Side-chain swaps in a minibinder against a DUF1934 protein

The target is a DUF1934 domain-containing protein from Bombilactobacillus.

Target sequence: MERNAQNVQVHLKTQVVQDGEINNYHVDQAGEVVRLGDKLYIRYQEAPAEQENENVKVIVKIDSDNQISIKRKVGNNLTTNMVFNQLAEQNFDYQTAFGALKLVSRTKKLNVLVAKAPFSGQIDLDYSLHSGDNLIGDYKLQLIFS

Starting binder: EVDLDDALGVEYIYLPDGSSLVLALMPAPDDDDPDVADLYIFLLPRNGRGRPRVVMVARLRRDRRRRWILLWRRRR

A model of the two together, with the target as the first chain:
Amino acid sequence: MERNAQNVQVHLKTQVVQDGEINNYHVDQAGEVVRLGDKLYIRYQEAPAEQENENVKVIVKIDSDNQISIKRKVGNNLTTNMVFNQLAEQNFDYQTAFGALKLVSRTKKLNVLVAKAPFSGQIDLDYSLHSGDNLIGDYKLQLIFS
Amino acid sequence: EVDLDDALGVEYIYLPDGSSLVLALMPAPDDDDPDVADLYIFLLPRNGRGRPRVVMVARLRRDRRRRWILLWRRRR
Repeated sequence: MERNAQNVQVHLKTQVVQDGEINNYHVDQAGEVVRLGDKLYIRYQEAPAEQENENVKVIVKIDSDNQISIKRKVGNNLTTNMVFNQLAEQNFDYQTAFGALKLVSRTKKLNVLVAKAPFSGQIDLDYSLHSGDNLIGDYKLQLIFS
Repeated sequence: EVDLDDALGVEYIYLPDGSSLVLALMPAPDDDDPDVADLYIFLLPRNGRGRPRVVMVARLRRDRRRRWILLWRRRR
């Protein structure tokens, strides 16, 4: 495991559109970039949303020009990991007290730009999230780290 | 329209952008059976200012092993 982490500033803008309603949010936090093999990880913390109640850690993994994942850890026990692939939709199964919930992401746009020495970059991700035939929302995320 | 204070149970799925799916189990308004309930799924935006929008409603029945079994579902 390589241990060299670079301090960066993370700027994230998010948008979700559901039924014509547009909701925007942004994060501006100190974070780290770590390279492990040919993968790049951007790590930072967020203030929790009202329903999260605990500190939030986010890890964005750049797998390739065509695939990233975003892991969201709420406290010590609650972790969600979603993979976004420009070439294929991705399936997620969540076990809940009320049964299994299957979600599907369909990536509309994934643009990954990374400069090295020092690491900086930009990720643009547009995707839709679905439950069966039901559209949950259309999402846009832009993450800049430098 | 859905009042979470009336829910029989609530669970959250935390999404990558900080929004959440809210799964709210509600009493079935047209069925007296205590083992029948309606599951509402809606999106809660990150900023807390957007109104929750229902994605799906499903009717569930609790079996003898206390597991919830799908009876039907309806698109929003």

All structures and binding effects here are computed predictions, and none has been checked by experiment.

1. The first variant makes the binder swaps Ile13Phe, Leu23Ile and Leu25Ile. On the binder's first two strands, Ile13 rests against target Tyr94 and Leu101, Leu23 against target Thr96 and Phe98, and Leu25 against Phe98 too. The variant is expected to be a much weaker binder than the starting design and is set aside. No reliable bound arrangement emerges, so there are no new contacts to read. A bulkier ring and side chains that branch nearer the backbone may fit this hydrophobic patch poorly.

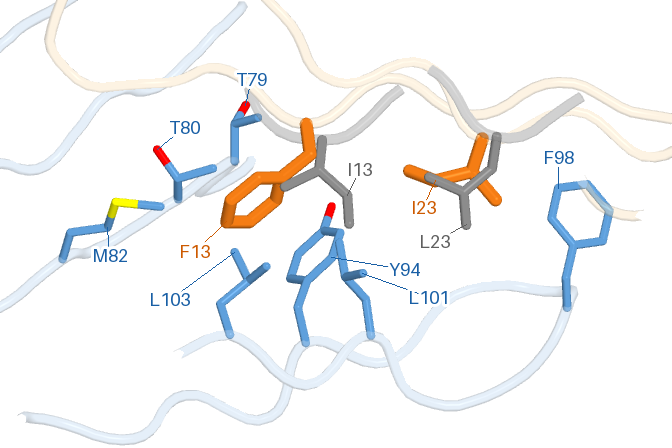
Ile13Phe and Leu23Ile, with old side chains in gray, new ones in orange, and target residues including Tyr94, Phe98 and Leu101 in blue. In every panel, a dashed line is a polar contact in that particular model; the text follows the consensus of the predictions, so the two can differ.

2. Pro16Val changes a loop residue lying against target Ile70, Met82 and Phe84, while Ile41Val shortens a third-strand residue touching target Leu101. The pair is predicted to be tolerated, without a gain, and is not kept. Val16 meets target Ile70, Thr80, Asn81 and Met82, and Val41 makes no lasting contact. The loop site seems to accept another small nonpolar side chain.

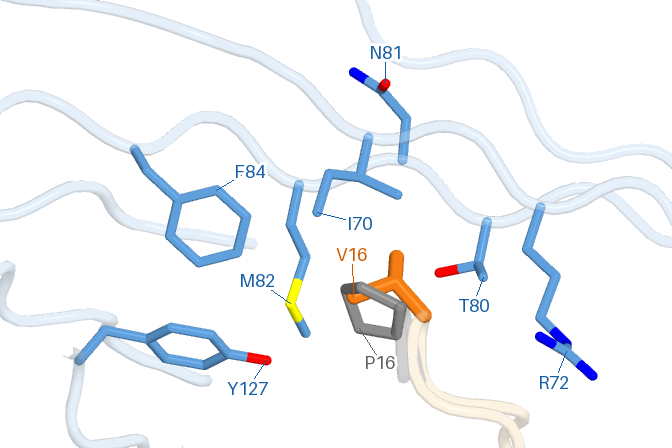
Pro16Val beside target Ile70, Thr80, Met82 and Phe84.

3. Gly18Arg comes with Leu39Ile. Binder Gly18, on the second strand, only grazes target Ala49, Gln51, Glu52 and Arg72, and Leu39 leans on target Phe98. This variant scores far below the starting design. Ile39 still touches that ring, while Arg18 forms a salt bridge with target Glu46 but sits close to the positive target Arg72. Repulsion and crowding where there was no side chain may outweigh the new bridge.

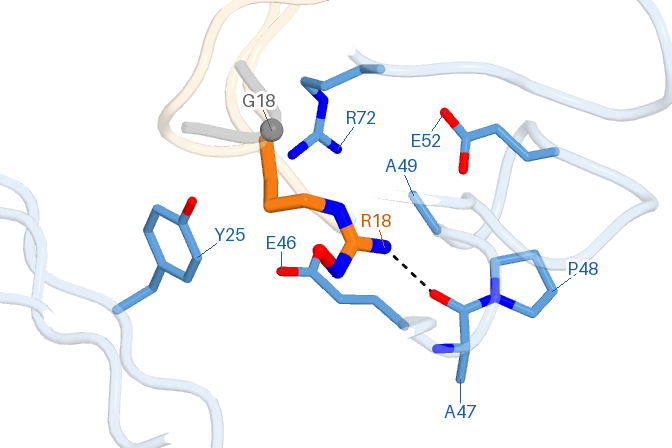
Gly18Arg with target Tyr25, Glu46 and Arg72.

4. Ser19His and Leu43Ala alter two strand residues: a serine hydrogen-bonded to target Tyr139 and a leucine seated against target Gln18 and Ile136. Together they are predicted to diminish binding sharply. His19 hydrogen-bonds to target Tyr139 and Gln18, but Ala43 scarcely reaches the target, and binder Leu44, Pro45 and Arg46 also lose contacts. Removing the leucine's bulk may loosen this whole stretch.

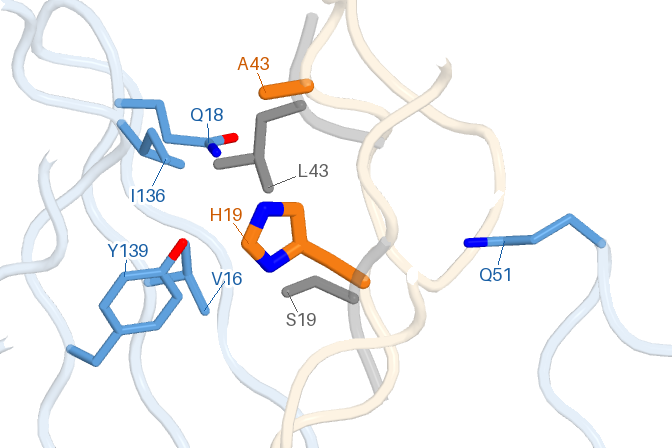
Ser19His and Leu43Ala near target Gln18, Ile136 and Tyr139.

5. Next come Ile13Met, Leu15Val and Arg53Lys. Binder Ile13 touches target Tyr94 and Leu101, Leu15 touches target Leu129, and fourth-strand Arg53 lies along target Gln18 and Glu21, pairing with the latter's charge. The result is expected to be a weaker binder. Met13 reaches target Met82, Phe92, Tyr94 and Leu103 but leaves Leu101, and Val15 stays on target Leu129. Lys53 keeps the salt bridge without the packing. Either loss could matter, though the swaps cannot be separated.

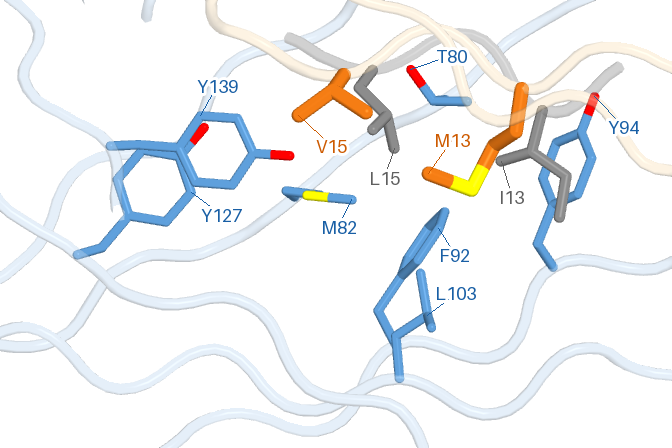
Ile13Met and Leu15Val among target Met82, Tyr94, Leu103 and Tyr139.

6. Leu43Phe and Arg46Phe introduce two aromatic rings. Binder Leu43 contacts target Gln18 and Ile136. The loop residue Arg46 lies against target Tyr25 and Ala49, hydrogen-bonds to Tyr25 and the Ala47 backbone, and forms a salt bridge with target Glu46, close to target Arg72. The swaps are predicted to be damaging. Phe43 adds contacts with target Val16 and Tyr139, but Phe46 retains only the packing against Tyr25. Extra nonpolar contact apparently does not repay the lost polar bonds.

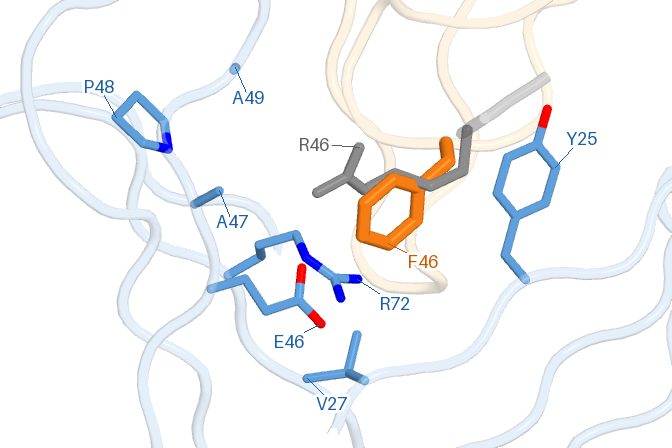
Arg46Phe beside target Tyr25, Glu46 and Ala47.

7. Leu44Tyr replaces a third-strand residue touching target Gln51, and Arg46Val replaces the arginine bonded to target Tyr25, Glu46 and Ala47. A much weaker binder is expected. Tyr44 finds no stable partner, and Val46 touches only target Tyr25. Valine's side chain offers neither charge nor hydrogen bonds, which plausibly accounts for part of the drop.

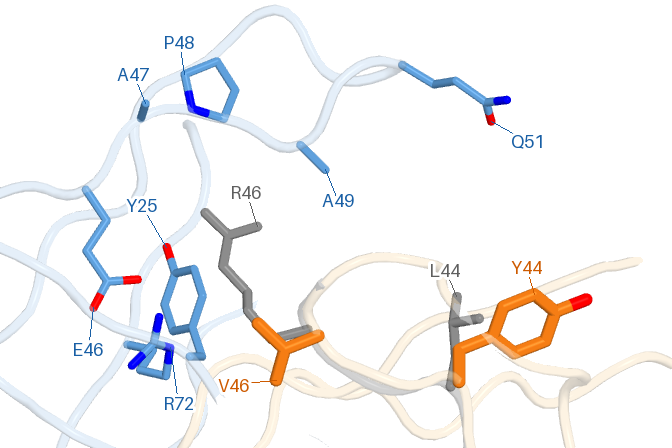
Arg46Val and Leu44Tyr with target Tyr25, Glu46 and Gln51.

8. This variant combines Arg46Ser, Asn47Ile and Trp68Val. Binder Arg46 holds its polar network around target Glu46, Asn47 hydrogen-bonds to the backbone of target Asn24, and fifth-strand Trp68 rests on target Phe98. It scores far below the best design so far, which is still the starting one. Ile47 lies against target Tyr25 and Ala49, while Ser46 and Val68 hardly reach their partners. The shorter side chains probably give up contact in two separate areas.

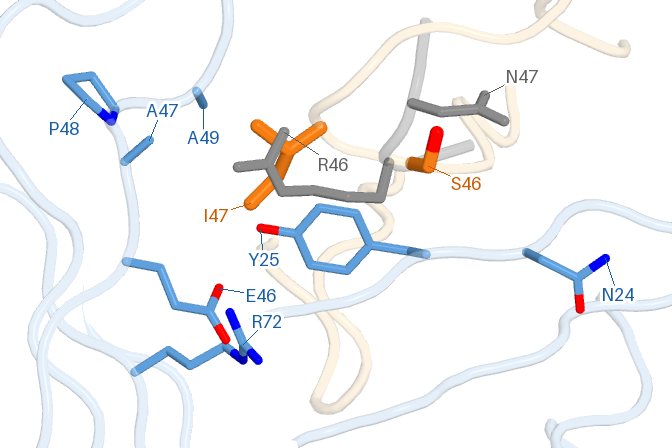
Arg46Ser and Asn47Ile near target Asn24, Tyr25 and Ala49.

9. Leu15Ala, Arg46Lys and Arg75Met are made together. Binder Leu15 touches target Leu129, Arg46 pairs with target Glu46, and Arg75, near the chain's end, pairs with target Asp133 and touches Asn134. The set is predicted to be severely damaging. Ala15 no longer reaches Leu129, and Met75 keeps only the Asn134 contact. Lys46 preserves the salt bridge but lacks the hydrogen bonds to target Tyr25 and Ala47. Each swap removes something, so the cost may be shared.

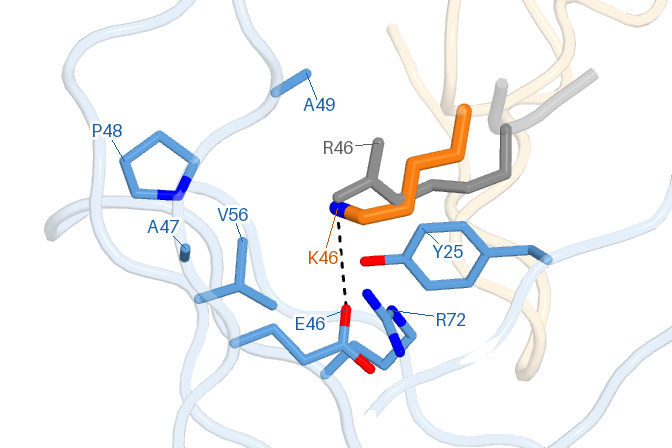
Arg46Lys with target Tyr25, Glu46 and Arg72.

10. Arg46Ala and Arg75Pro replace the loop arginines that form salt bridges with target Glu46 and Asp133, respectively. They are predicted to diminish binding. Ala46 still touches target Tyr25, and Pro75 merely brushes target Asn134. Losing both bridges, along with the hydrogen bonds of binder Arg46, is a likely cause.

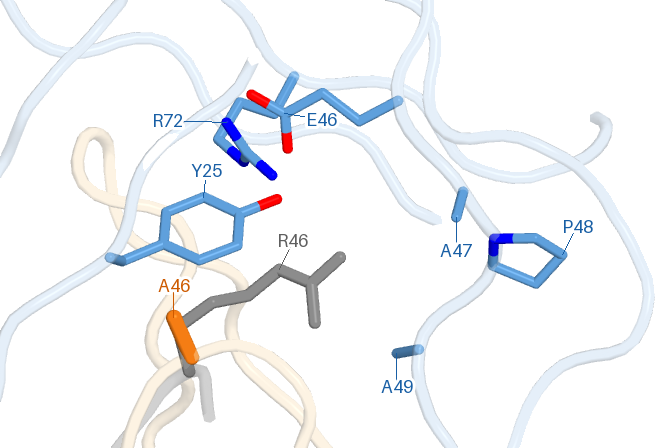
Arg46Ala beside target Tyr25, Glu46 and Ala49.

11. The swaps are Glu11Ser, Met56Ile and Arg76Ala. First-strand Glu11 touches target Thr96 and hydrogen-bonds to the Ala97 backbone, whereas binder Met56 and Arg76 only skim the target around Asn134. The variant scores about level with the best design so far and is not carried forward. Ser11 now meets target Phe98, Ile56 meets target Asn134, and Ala76 has no regular contact. Small gains and losses may cancel.

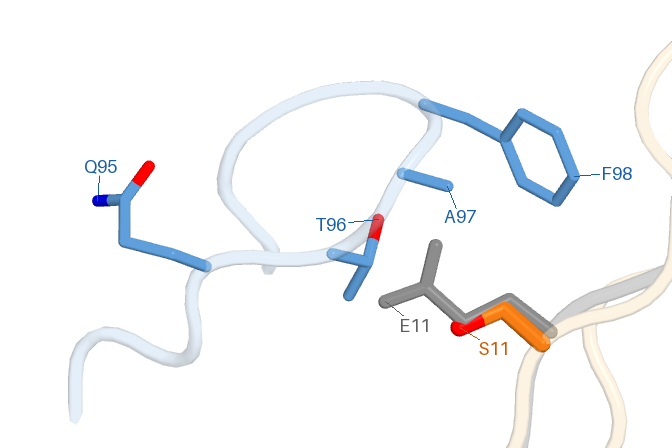
Glu11Ser next to target Thr96, Ala97 and Phe98.

12. Pro16Ala is paired with Ser19Asn. The proline sits against target Ile70, Met82 and Phe84, and the serine hydrogen-bonds to target Tyr139. Predicted binding is essentially unchanged, so the starting design stays. Ala16 keeps the proline's hydrophobic partners, and the binder backbone at positions 15 and 16 gains hydrogen bonds to target Arg72. Asn19 loses the Tyr139 bond, which may offset any benefit.

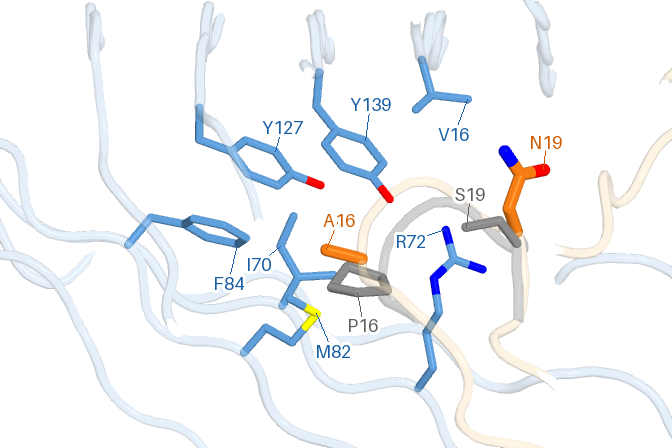
Pro16Ala and Ser19Asn among target Ile70, Arg72, Met82 and Tyr139.

13. Leu43Ile and Arg46Lys are conservative swaps of the leucine against target Gln18 and Ile136 and the arginine bonded to target Tyr25, Glu46 and Ala47. The variant is expected to be a far weaker binder. Ile43 keeps both partners, and Lys46 again keeps the salt bridge while losing the hydrogen bonds. This suggests that charge alone cannot stand in for arginine's flat, hydrogen-bonding head, although the changed shape at binder position 43 may contribute.

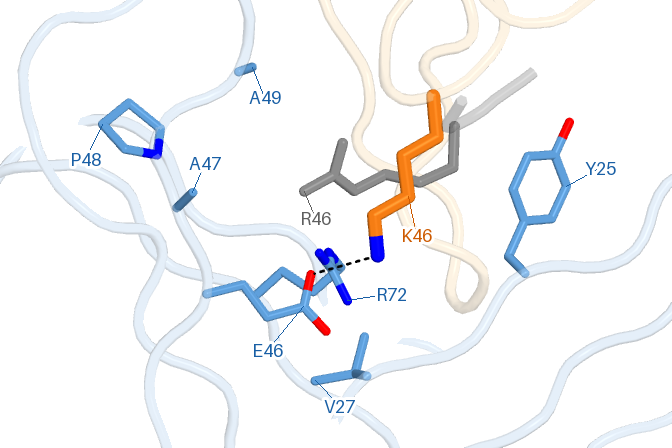
Arg46Lys near target Tyr25, Glu46 and Ala47.

14. Arg46Ala is now tried with Gly50Ala in the same binder loop. The arginine engages target Tyr25, Glu46, Ala47 and Ala49, and the glycine just brushes target Asn23. This pair scores below the best design so far. Ala46 retains only Tyr25, and Ala50 has no persistent contact, so the missing polar bonds are again the likely cost. The contacts do not explain why the alanine variants at position 46 lose less than the lysine ones.

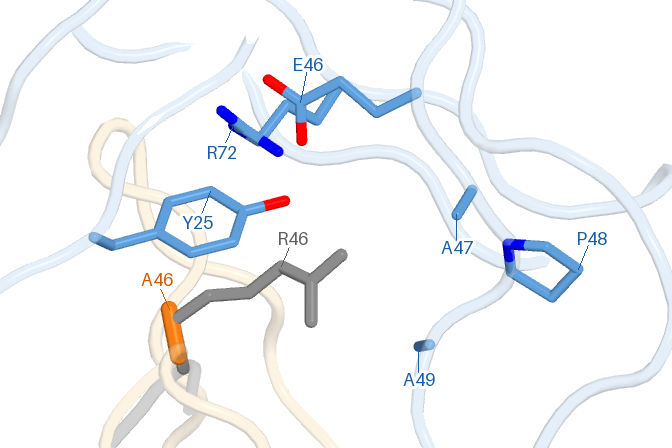
Arg46Ala with target Tyr25, Glu46 and Ala47.

15. Leu21Asp and Leu23Asp come with Arg76Leu. On the second strand, Leu21 lies against target Leu103 and Ile136, and Leu23 against target Thr96 and Phe98; the terminal Arg76 hardly meets target Asn134. The swaps are predicted to diminish binding greatly. The model cannot place this binder with any certainty. Burying charged carboxylates against a greasy surface is costly, making the aspartates the likeliest cause.

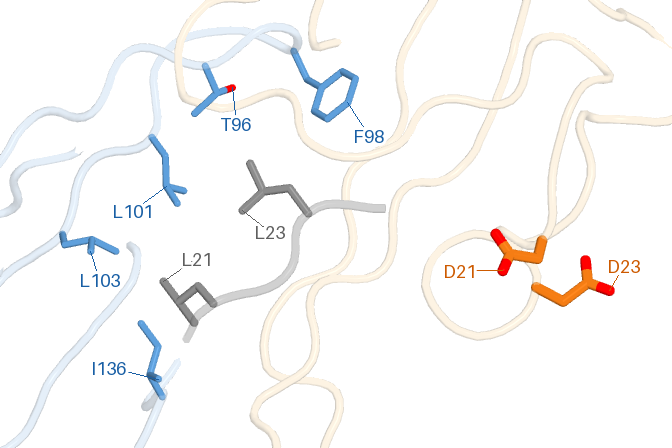
Leu21Asp and Leu23Asp, overlaid on the earlier design's pose, near target Phe98, Leu103 and Ile136.

16. Pro16Ala is combined with Val54Leu. Binder Pro16 contacts target Ile70, Met82 and Phe84, and fourth-strand Val54 only grazes target Gln18. The pair is predicted to be advantageous, and this becomes the best design so far. As in variant 12, Ala16 keeps its packing and the binder backbone hydrogen-bonds to target Arg72. Binder Leu15 also gains target Met82, while Leu54 remains marginal. Alanine may let the loop settle more closely, but Arg72 backbone bonds appear in lower-scoring variants too, and a contribution from Leu54 cannot be excluded.

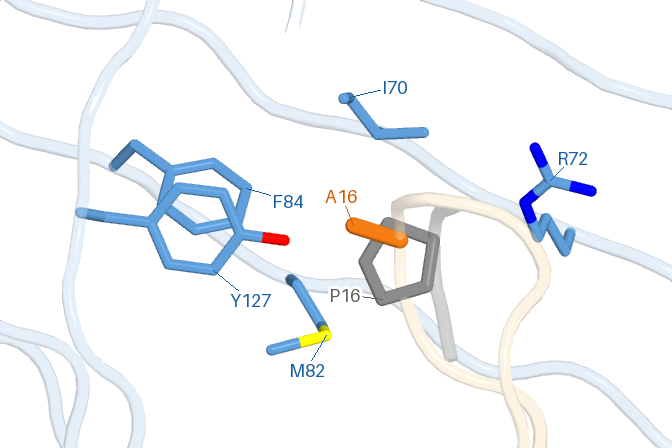
Pro16Ala beside target Ile70, Arg72, Met82 and Phe84.

17. Glu11Asp, Gly48Pro and Met56Phe are added to variant 16. Binder Glu11 touches target Thr96 and bonds to the Ala97 backbone, Gly48 skims target Glu50, and Met56 skims target Ser131 and Asn134. The swaps are predicted to boost binding, and all three are kept. Asp11 preserves the hydrogen bond and lies against target Ala97, Pro48 meets target Tyr25, and Phe56 meets target Asn134. Binder Arg73 gains a hydrogen bond to Asn134 as well. Turning glancing contacts into packing probably helps, and proline may stiffen the loop carrying binder Arg46, but no single swap can be credited.

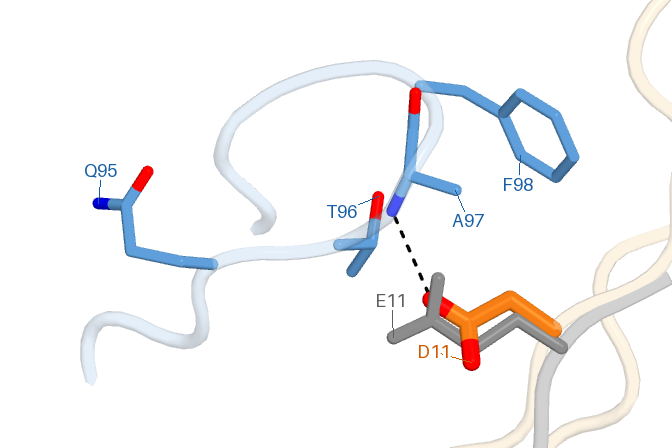
Glu11Asp next to target Thr96, Ala97 and Phe98.

18. Asn47Arg, Arg53Phe and Leu60Tyr are made on variant 17. Binder Asn47 bonds to the backbone of target Asn24, Arg53 touches target Gln18 and pairs with Glu21, and Leu60 scarcely reaches target Phe98. The result is expected to be a weaker binder and is dropped. Arg47 takes over the Glu21 salt bridge and bonds to target Asn23, Phe53 lies on target Gln18 and Asp19, and Tyr60 stays peripheral. Binder Pro48 loses target Tyr25 and binder Trp68 loses target Phe98, so the new pairing may come at the expense of packing elsewhere.

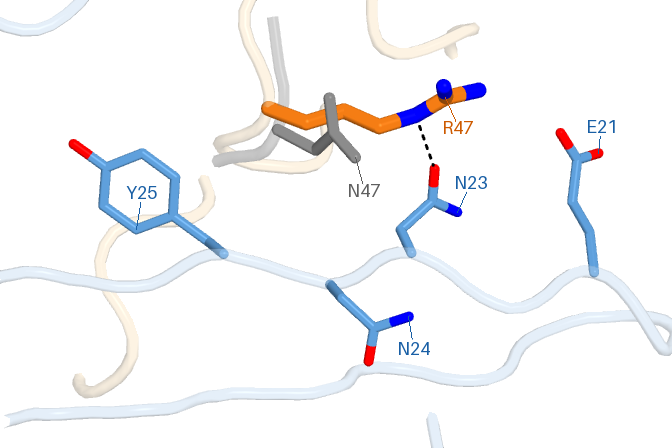
Asn47Arg with target Glu21, Asn23 and Asn24.

19. Ile13Leu and Val22Ile are also made on variant 17, where binder Ile13 touches target Tyr94, Thr96 and Leu101 and Val22 has no consistent partner. The pair is predicted to be tolerated but brings no gain and is not kept. Leu13 touches only target Tyr94, and Ile22 still makes no steady contact. A similarly sized aliphatic side chain seems adequate at position 13.

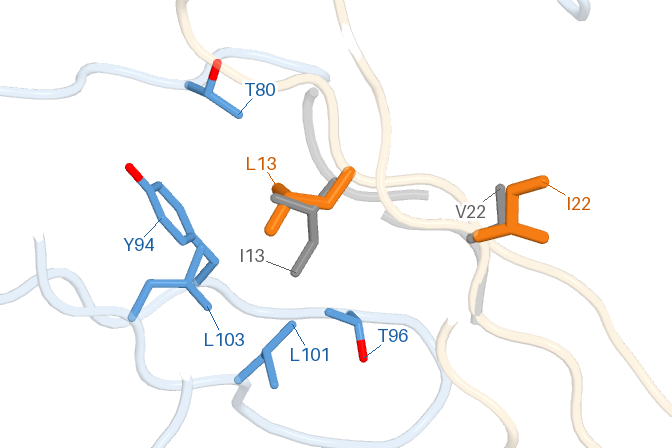
Ile13Leu and Val22Ile with target Tyr94, Thr96 and Leu101.

The best design overall is variant 17, which carries Glu11Asp, Pro16Ala, Gly48Pro, Val54Leu and Met56Phe. It is expected to be a stronger binder than the starting design, and its interface is modeled with confidence.

Final binder: EVDLDDALGVDYIYLADGSSLVLALMPAPDDDDPDVADLYIFLLPRNPRGRPRLVFVARLRRDRRRRWILLWRRRR

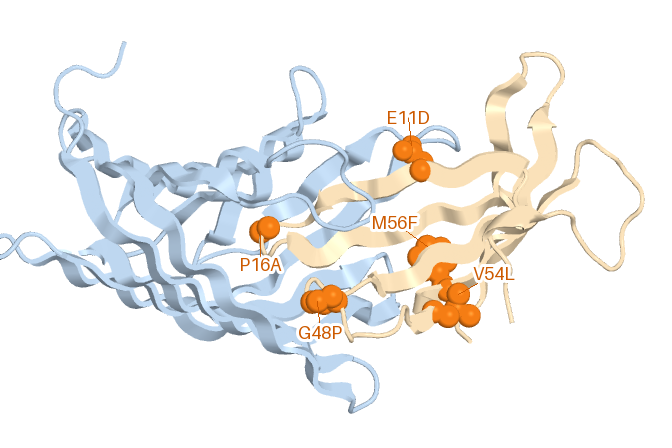
The final complex, with the target in pale blue, the binder in pale orange, and side chains that differ from the start as orange spheres.

The predictions favor a binder whose strands present a hydrophobic face. Binder Ile13, Leu15, Leu21 and Leu43 cover target Tyr94, Leu101, Leu129, Leu103 and Ile136, while binder Leu23, Leu25, Leu39 and Trp68 gather around target Phe98. Binder position 13 accepts isoleucine or leucine, and position 16 suits a small nonpolar residue such as alanine against target Ile70, Met82 and Phe84.

Among the polar positions, the predictions most consistently favor arginine at binder position 46. Every variant replacing it scores lower, though always alongside other swaps. In the final model it lies against target Tyr25 and Ala49 and bonds to the Ala47 backbone, without a steady Glu46 salt bridge, so its shape and hydrogen bonding may matter more than its charge. The favored design also keeps binder Ser19 bonded to target Tyr139, binder Asn47 to target Asn24 and binder Arg53 paired with target Glu21, and adds packing through binder Asp11, Pro48 and Phe56.

The predictions argue against putting charge on the hydrophobic face, trimming its large side chains to alanine or valine, reshaping several of its residues around target Phe98 and Leu101 at once, or replacing binder Gly18 with a long positive side chain beside target Arg72.